Side-chain substitutions in a minibinder against a MarR-type protein

The target was an HTH (helix-turn-helix) MarR-type domain-containing protein from Alphaproteobacteria, and the sequence used may represent only one domain of it.

Target sequence: MSSTVTEPYFNIVRLVERLHRHFLDVLRTELRHMAVEDINAVQALLLYNIGEAEVVIRDLKDRGYYHGSNVSYNIKKLTEFEYLTQERCAHDRRSIRLKLTDKGMALCNGIRDLQASLAAKIGTTPEVLKELETASQTMLKVERIWTDFIRYGREA

Starting binder, a 64-residue miniprotein with three helices: GYYIWKAYYLLAESRYLDNPTPRNRKLFEEFEAKVIRVLKENDLKEAFDKIFKLYTKFMKALAQ

The site on the target combined helices bearing hydrophobic residues, such as Ile50, Ile57, Leu60, Val71 and Ile75, with a strand containing Ile96, Arg97 and Leu98. Loops contributed Arg63, Tyr66, Asp92, Arg94 and Ser95. All structures and binding outcomes here came from computer models of the complex, and none was measured. Every substitution was made in the binder, and each mutant was built from and compared with the incumbent, the best design up to that point.

The first mutant combined I36V, K45E and T56N. Ile36, in the binder's second helix, lay against the target's Ile57 and Leu60, while Lys45 and Thr56 in the third helix had no lasting contact. Weaker binding was computed, and the starting design was kept. The mutant could not be placed reliably on the target, so its contacts were unknown and no one substitution could be blamed.

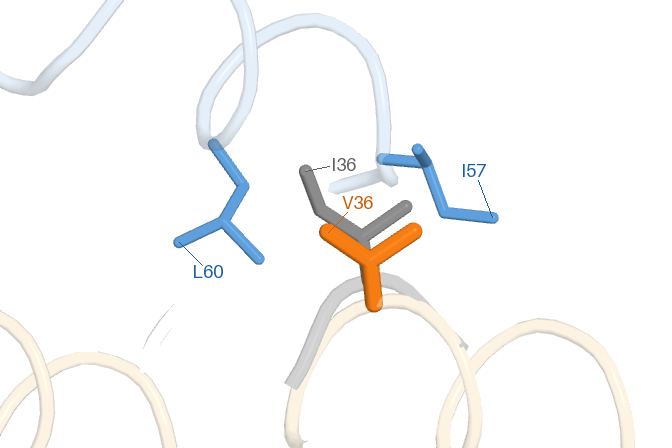
I36V beside the target's Ile57 and Leu60, with the old side chain in gray, the new one in orange and target residues in blue. The close-ups each come from a single predicted structure, whose polar contacts are dashed; the text counts only contacts that most of the models share.

Next came W5F, L44W and F52L. The binder's Trp5 rested on the target's Leu60, Leu44 on Val55, and Phe52 on Cys89, Ser95, Ile96 and Arg97. The prediction classed this mutant as affinity-reducing. No dependable pose emerged, and resizing three hydrophobic side chains at once may have spoiled the fit.

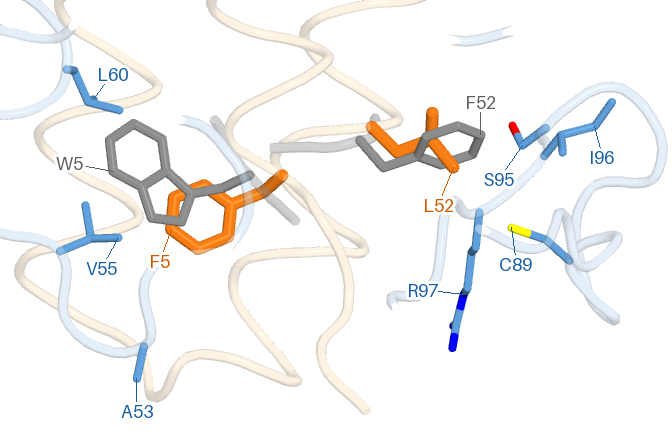
F52L and W5F with the target's Val55, Leu60, Cys89 and Ser95 to Arg97.

E30S and T56N replaced residues in the binder's second and third helices, neither of which touched the target consistently. What the pair produced in the model was weaker binding. The pose was uncertain, and the old contacts offered no explanation.

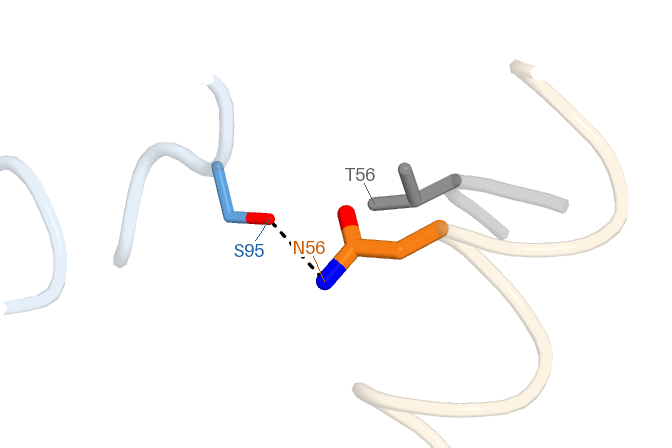
T56N near the target's Ser95.

D49R reversed the charge of Asp49, a third-helix residue that formed a salt bridge with the target's Arg97. The predicted result was a large loss relative to the incumbent, with no trustworthy pose. The likely reason was that an attraction had given way to repulsion between two arginines.

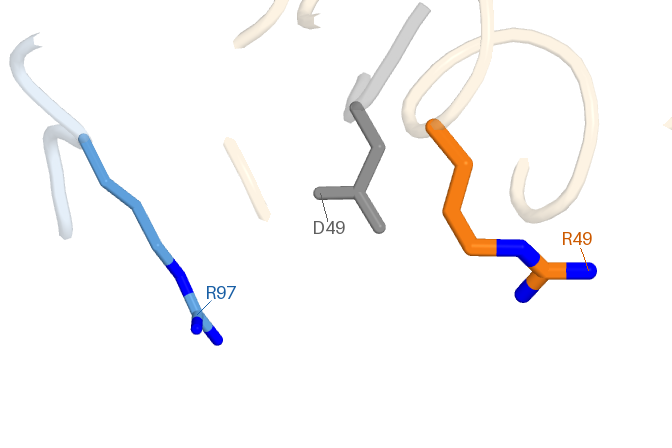
D49R and the target's Arg97.

L10I, E13D and K40Y followed. In the binder's first helix, Leu10 touched the target's Tyr66 and Glu13 formed a salt bridge with Arg63; in its second, Lys40 lay against Ile57. When modeled, the combination appeared to impair binding, and its position on the target was unresolved. Aspartate keeps glutamate's charge but has less reach, and isoleucine branches closer to the backbone than leucine, so even these conservative changes might have contributed.

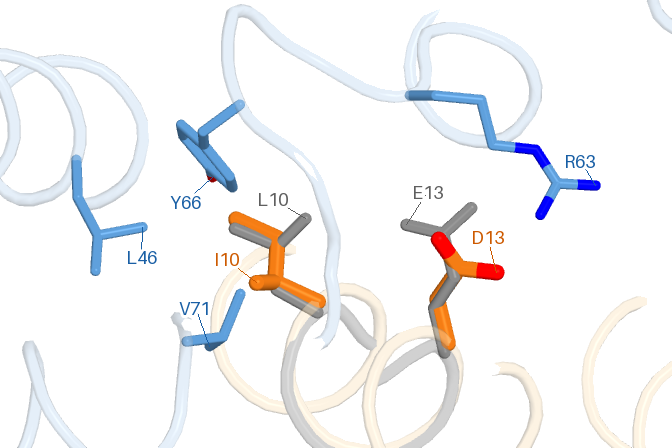
L10I and E13D overlaid on the incumbent's pose, with the target's Leu46, Arg63, Tyr66 and Val71.

D49K put a lysine in place of the binder aspartate paired with the target's Arg97. Much weaker binding was computed, again without a reliable pose. Lysine and arginine differ in shape but share a positive charge, which suggested that charge was the problem in both mutants.

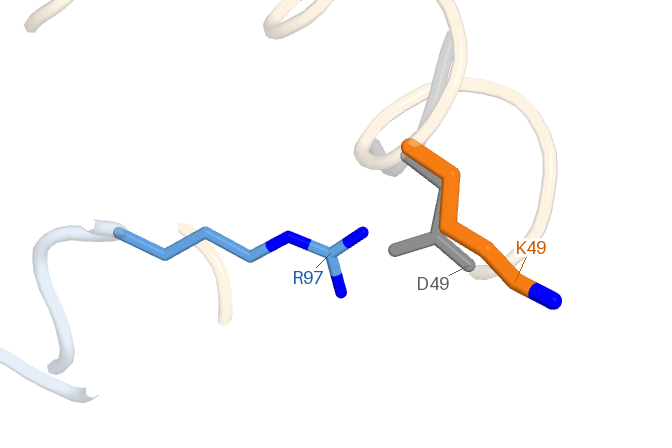
D49K and the target's Arg97.

D18S changed a residue late in the binder's first helix that only grazed the target's Ser69. This mutant was predicted to be strongly affinity-reducing, and it found no settled position. So faint a contact did not account for so large an effect.

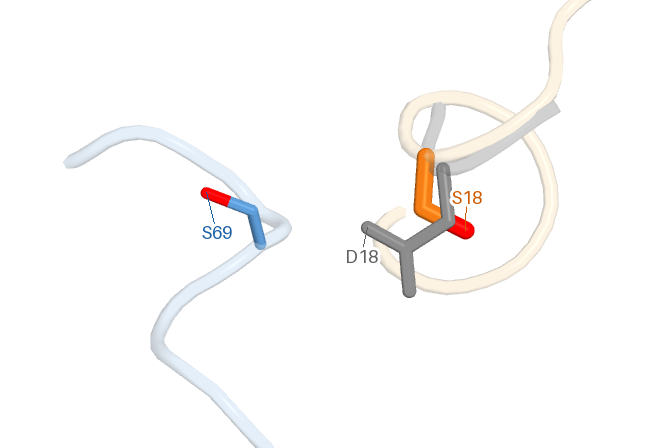
D18S overlaid on the incumbent's pose, near the target's Ser69.

E32V altered the binder's second helix, where Glu32 brushed the target's Leu60 and Arg151. It produced far weaker predicted binding and no credible pose. Losing a negative charge near Arg151 may have mattered, as may valine's poorer tendency to form a helix.

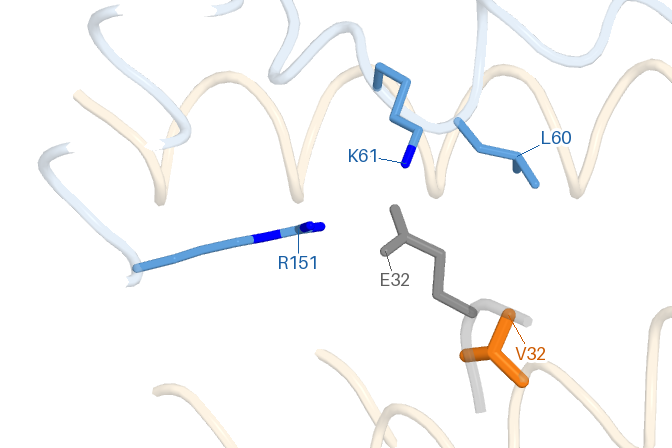
E32V overlaid on the incumbent's pose, with the target's Leu60, Lys61 and Arg151.

F48D replaced an aromatic residue in the binder's third helix that made only glancing contact with the target's Arg97. The computed result was a gain, and this mutant became the incumbent. Asp48 itself had no persistent contact. Elsewhere, the binder's Tyr2 gained packing against the target's Cys108 and Asn109 and a hydrogen bond to the Asn109 backbone, while its Ile4 lost contact with Ile50 and its Lys40 with Ile57. The benefit may have come from a shift in how the binder sat, or from extra negative charge in the neighborhood of Arg97.

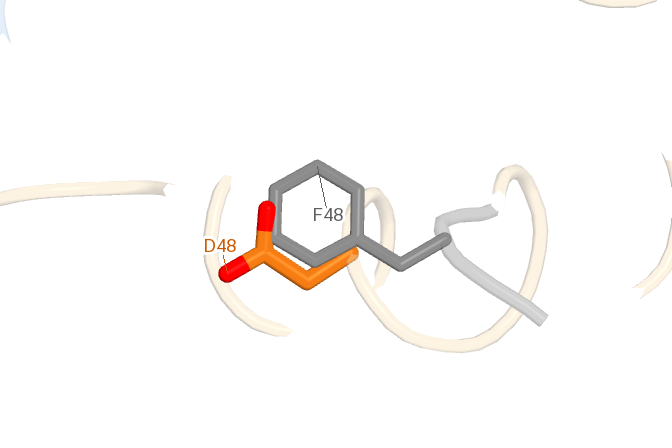
F48D, with no target residue close enough to be drawn.

F52M exchanged the binder's ring lying on the target's Cys89, Ser95, Ile96 and Arg97 for a flexible chain. In the model it appeared to impair binding, and it was set aside. Met52 kept the same partners. The binder gained a hydrogen bond from Tyr8 to the target's Ile96 backbone and packing of Ser14 on Val71 and Thr56 on Arg94. It lost the backbone hydrogen bond from Tyr3 to the target's Gly51, along with packing of Lys6 on Val56 and Leu44 on Ile57. These distant losses may have outweighed the gains.

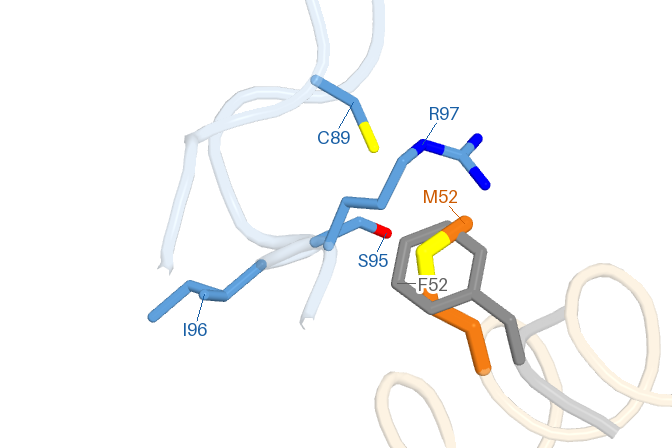
F52M with the target's Cys89, Ser95, Ile96 and Arg97.

I4W, L10Y and R25Y introduced three aromatic side chains. The binder's Ile4, in the opening loop, touched the target's Leu98; Leu10 lay on Tyr66 and Val71; and Arg25 skimmed Arg151 and Tyr152. Computed binding was far weaker, with no convincing pose. Crowding at positions 4 or 10 was plausible, although the three effects could not be separated.

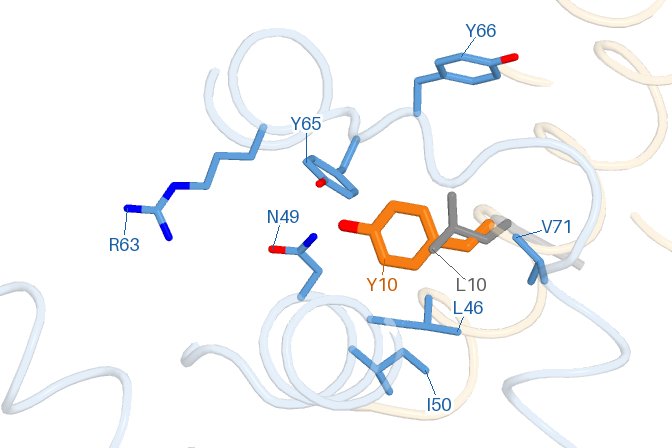
L10Y among the target's Leu46, Asn49, Ile50, Arg63, Tyr65, Tyr66 and Val71.

S14D added a charge to the binder's first helix, where Ser14 now had only marginal contact with the target's Val71. The prediction placed it among the affinity-reducing mutants. Asp14 packed against Val71 and hydrogen-bonded to Ser72, but the binder's Lys6 lost the target's Val56 and its Leu44 lost Ile57. A local gain had apparently been paid for elsewhere.

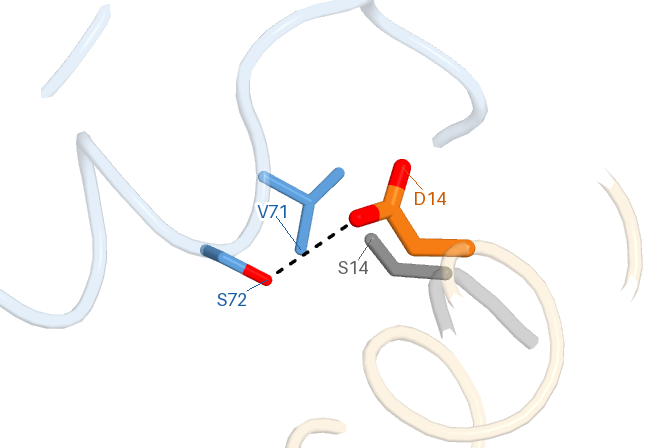
S14D with the target's Val71 and Ser72.

E13L removed the charge from the binder's Glu13, which in this incumbent leaned on the target's Tyr65. What it produced was much weaker modeled binding and an undetermined pose. Leucine can ordinarily pack against tyrosine, so that contact did not explain the loss.

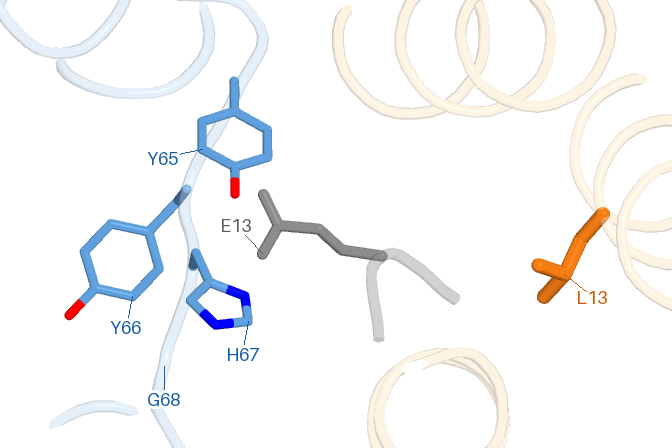
E13L overlaid on the incumbent's pose, with the target's Tyr65, Tyr66, His67 and Gly68.

F28Y and V35L both enlarged side chains in the binder's second helix. Phe28 had no regular partner on the target, whereas Val35 touched Leu60. The predicted result was a large loss against the incumbent. With no reliable pose to inspect, crowding at the target's Leu60 or disturbed packing within the binder remained conjectures.

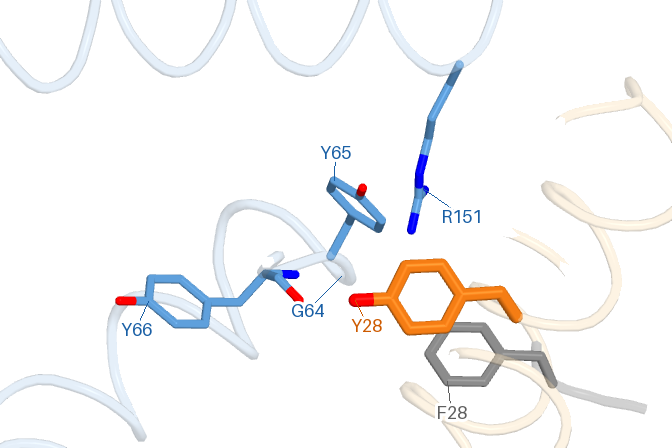
F28Y overlaid on the incumbent's pose, with the target's Gly64, Tyr65, Tyr66 and Arg151.

F52M and T56N were then made together in the third helix. The binder's Phe52 covered the target's Cys89 and Ser95 to Arg97, and Thr56 just reached Asp92 and Ser95. The pair appeared to enhance binding in the model, and both were carried forward. Met52 now touched only Arg97, while Asn56 packed on Ser95 and hydrogen-bonded to the Ile96 backbone. The binder also gained contacts from Leu44 to the target's Ala53, Tyr55 to Ile96 and Lys60 to Arg94, and lost those from Glu32 to Arg151 (a salt bridge) and Leu44 to Ile57.

Since F52M alone had lost to the same incumbent, T56N made the difference here, probably because an amide suits the exposed backbone of a strand. It had also been in two mutants predicted to bind more weakly, so its benefit might have required Met52 or Asp48.

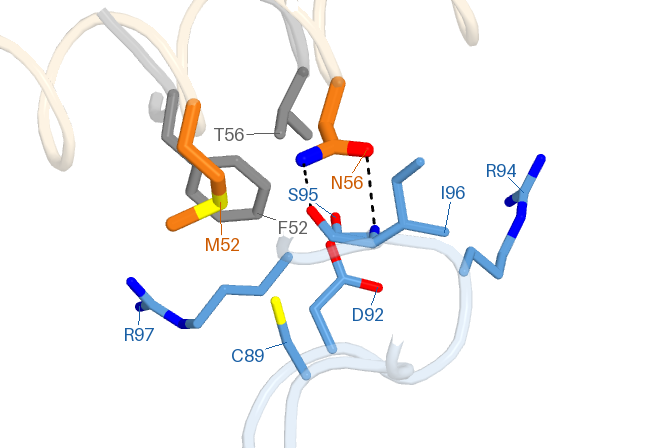
F52M and T56N with the target's Cys89, Asp92 and Arg94 to Arg97.

E13L, S14D and D43G were combined next. By now the binder's Glu13 had no stable contact, nor did Asp43 in the loop before the third helix, and Ser14 hydrogen-bonded to the target's Ser72. Tighter binding was computed, and this mutant became the incumbent. Asp14 kept the bond to Ser72, Leu13 lightly touched Arg63, and Gly43 stayed clear of the target. E13L and S14D had each lost singly on the previous incumbent. Together they moved a negative charge one position along the helix, which might have suited the new pose, but the glycine could equally have helped the loop turn.

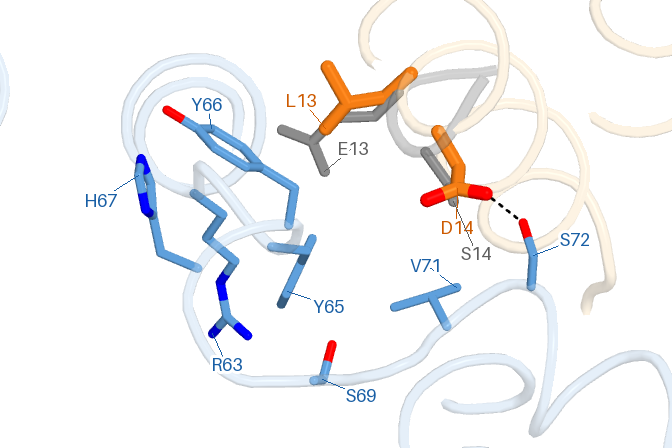
S14D and E13L with the target's Arg63, Tyr65, Tyr66, His67, Val71 and Ser72.

K60P replaced a lysine near the end of the binder's third helix that formed a salt bridge with the target's Asp92. The mutant was classed as strongly affinity-reducing in the prediction, and no firm pose was found. Proline removes both the charge and the backbone NH that a helix uses for hydrogen bonding, and either loss could have been responsible.

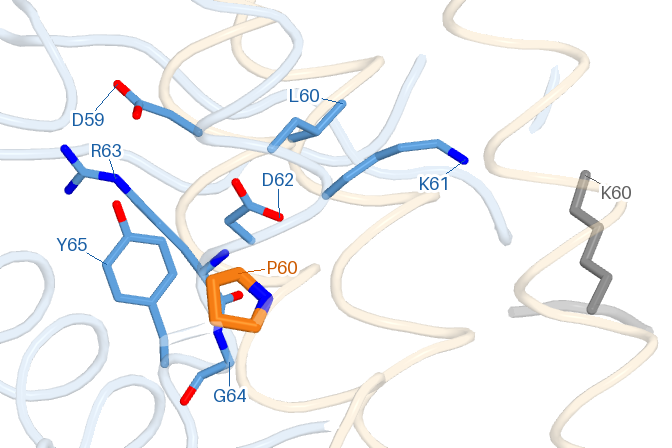
K60P overlaid on the incumbent's pose, with the target's Asp59 to Tyr65.

Another mutant joined E30S, I36V and K57D. The binder's Ile36 now lay against the target's Lys61, while its Glu30 and Lys57 had no sustained contact. The three produced tighter predicted binding and were retained. Val36 packed on the target's Ile57, and Ser30 and Asp57 stayed out of the interface. The smaller valine may have fitted better, or the charge changes may have acted at a distance. None was tested alone, and E30S and I36V had each appeared in an earlier losing mutant.

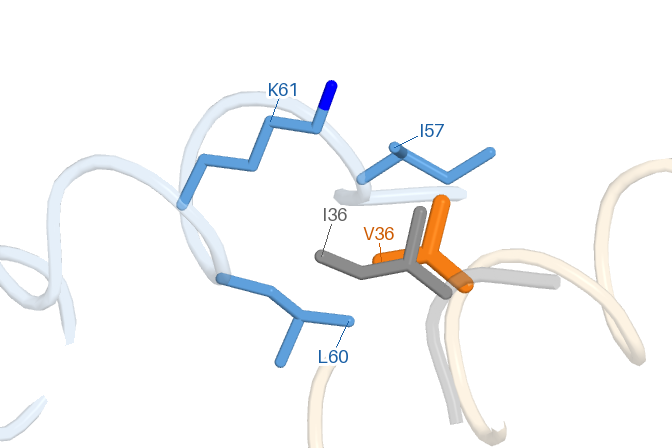
I36V with the target's Ile57, Leu60 and Lys61.

That mutant was the best design overall, with a confidently modeled interface and far better predicted binding than the start. It carried E13L, S14D, E30S, I36V, D43G, F48D, F52M, T56N and K57D.

Final binder sequence: GYYIWKAYYLLALDRYLDNPTPRNRKLFESFEAKVVRVLKENGLKEADDKIMKLYNDFMKALAQ

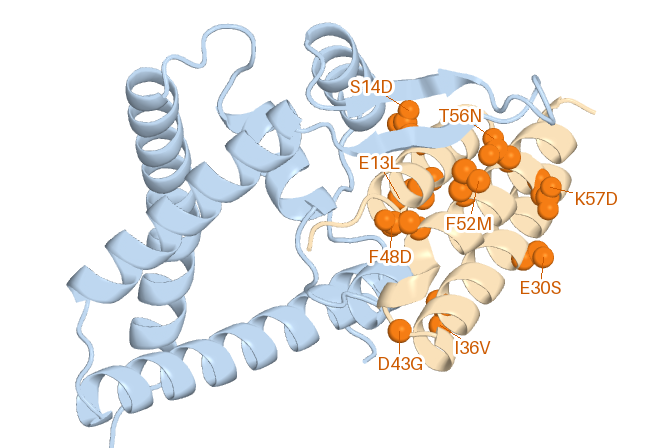
The final complex, with the target in pale blue, the binder in pale orange and side chains that differ from the start as orange spheres.

The predictions favored a binder whose opening loop and first helix presented aromatic and aliphatic side chains to the target. The binder's Tyr2 reached Leu100, Cys108 and Asn109; Ile4 and Tyr8 covered Leu98; Trp5 and Tyr9 covered Leu60; and Leu10 and Leu11 met Tyr66, Val71 and Ile75. Tyr8 and Tyr9 also hydrogen-bonded to the target's backbone. This evidence was mostly structural, since none of these positions was varied alone.

Along the third helix, the predictions favored Asp49 opposite the target's Arg97, Lys60 opposite Asp92, and Asn56, accompanied by Met52, against the Ile96 backbone. They preferred aspartate to phenylalanine at binder position 48, and accepted Leu13, Asp14 (bonding to the target's Ser72) and Val36 within particular combinations. They argued most clearly against a positive charge at binder position 49, proline at 60, serine at 18 and valine at 32, and more tentatively against added bulk at existing hydrophobic contacts.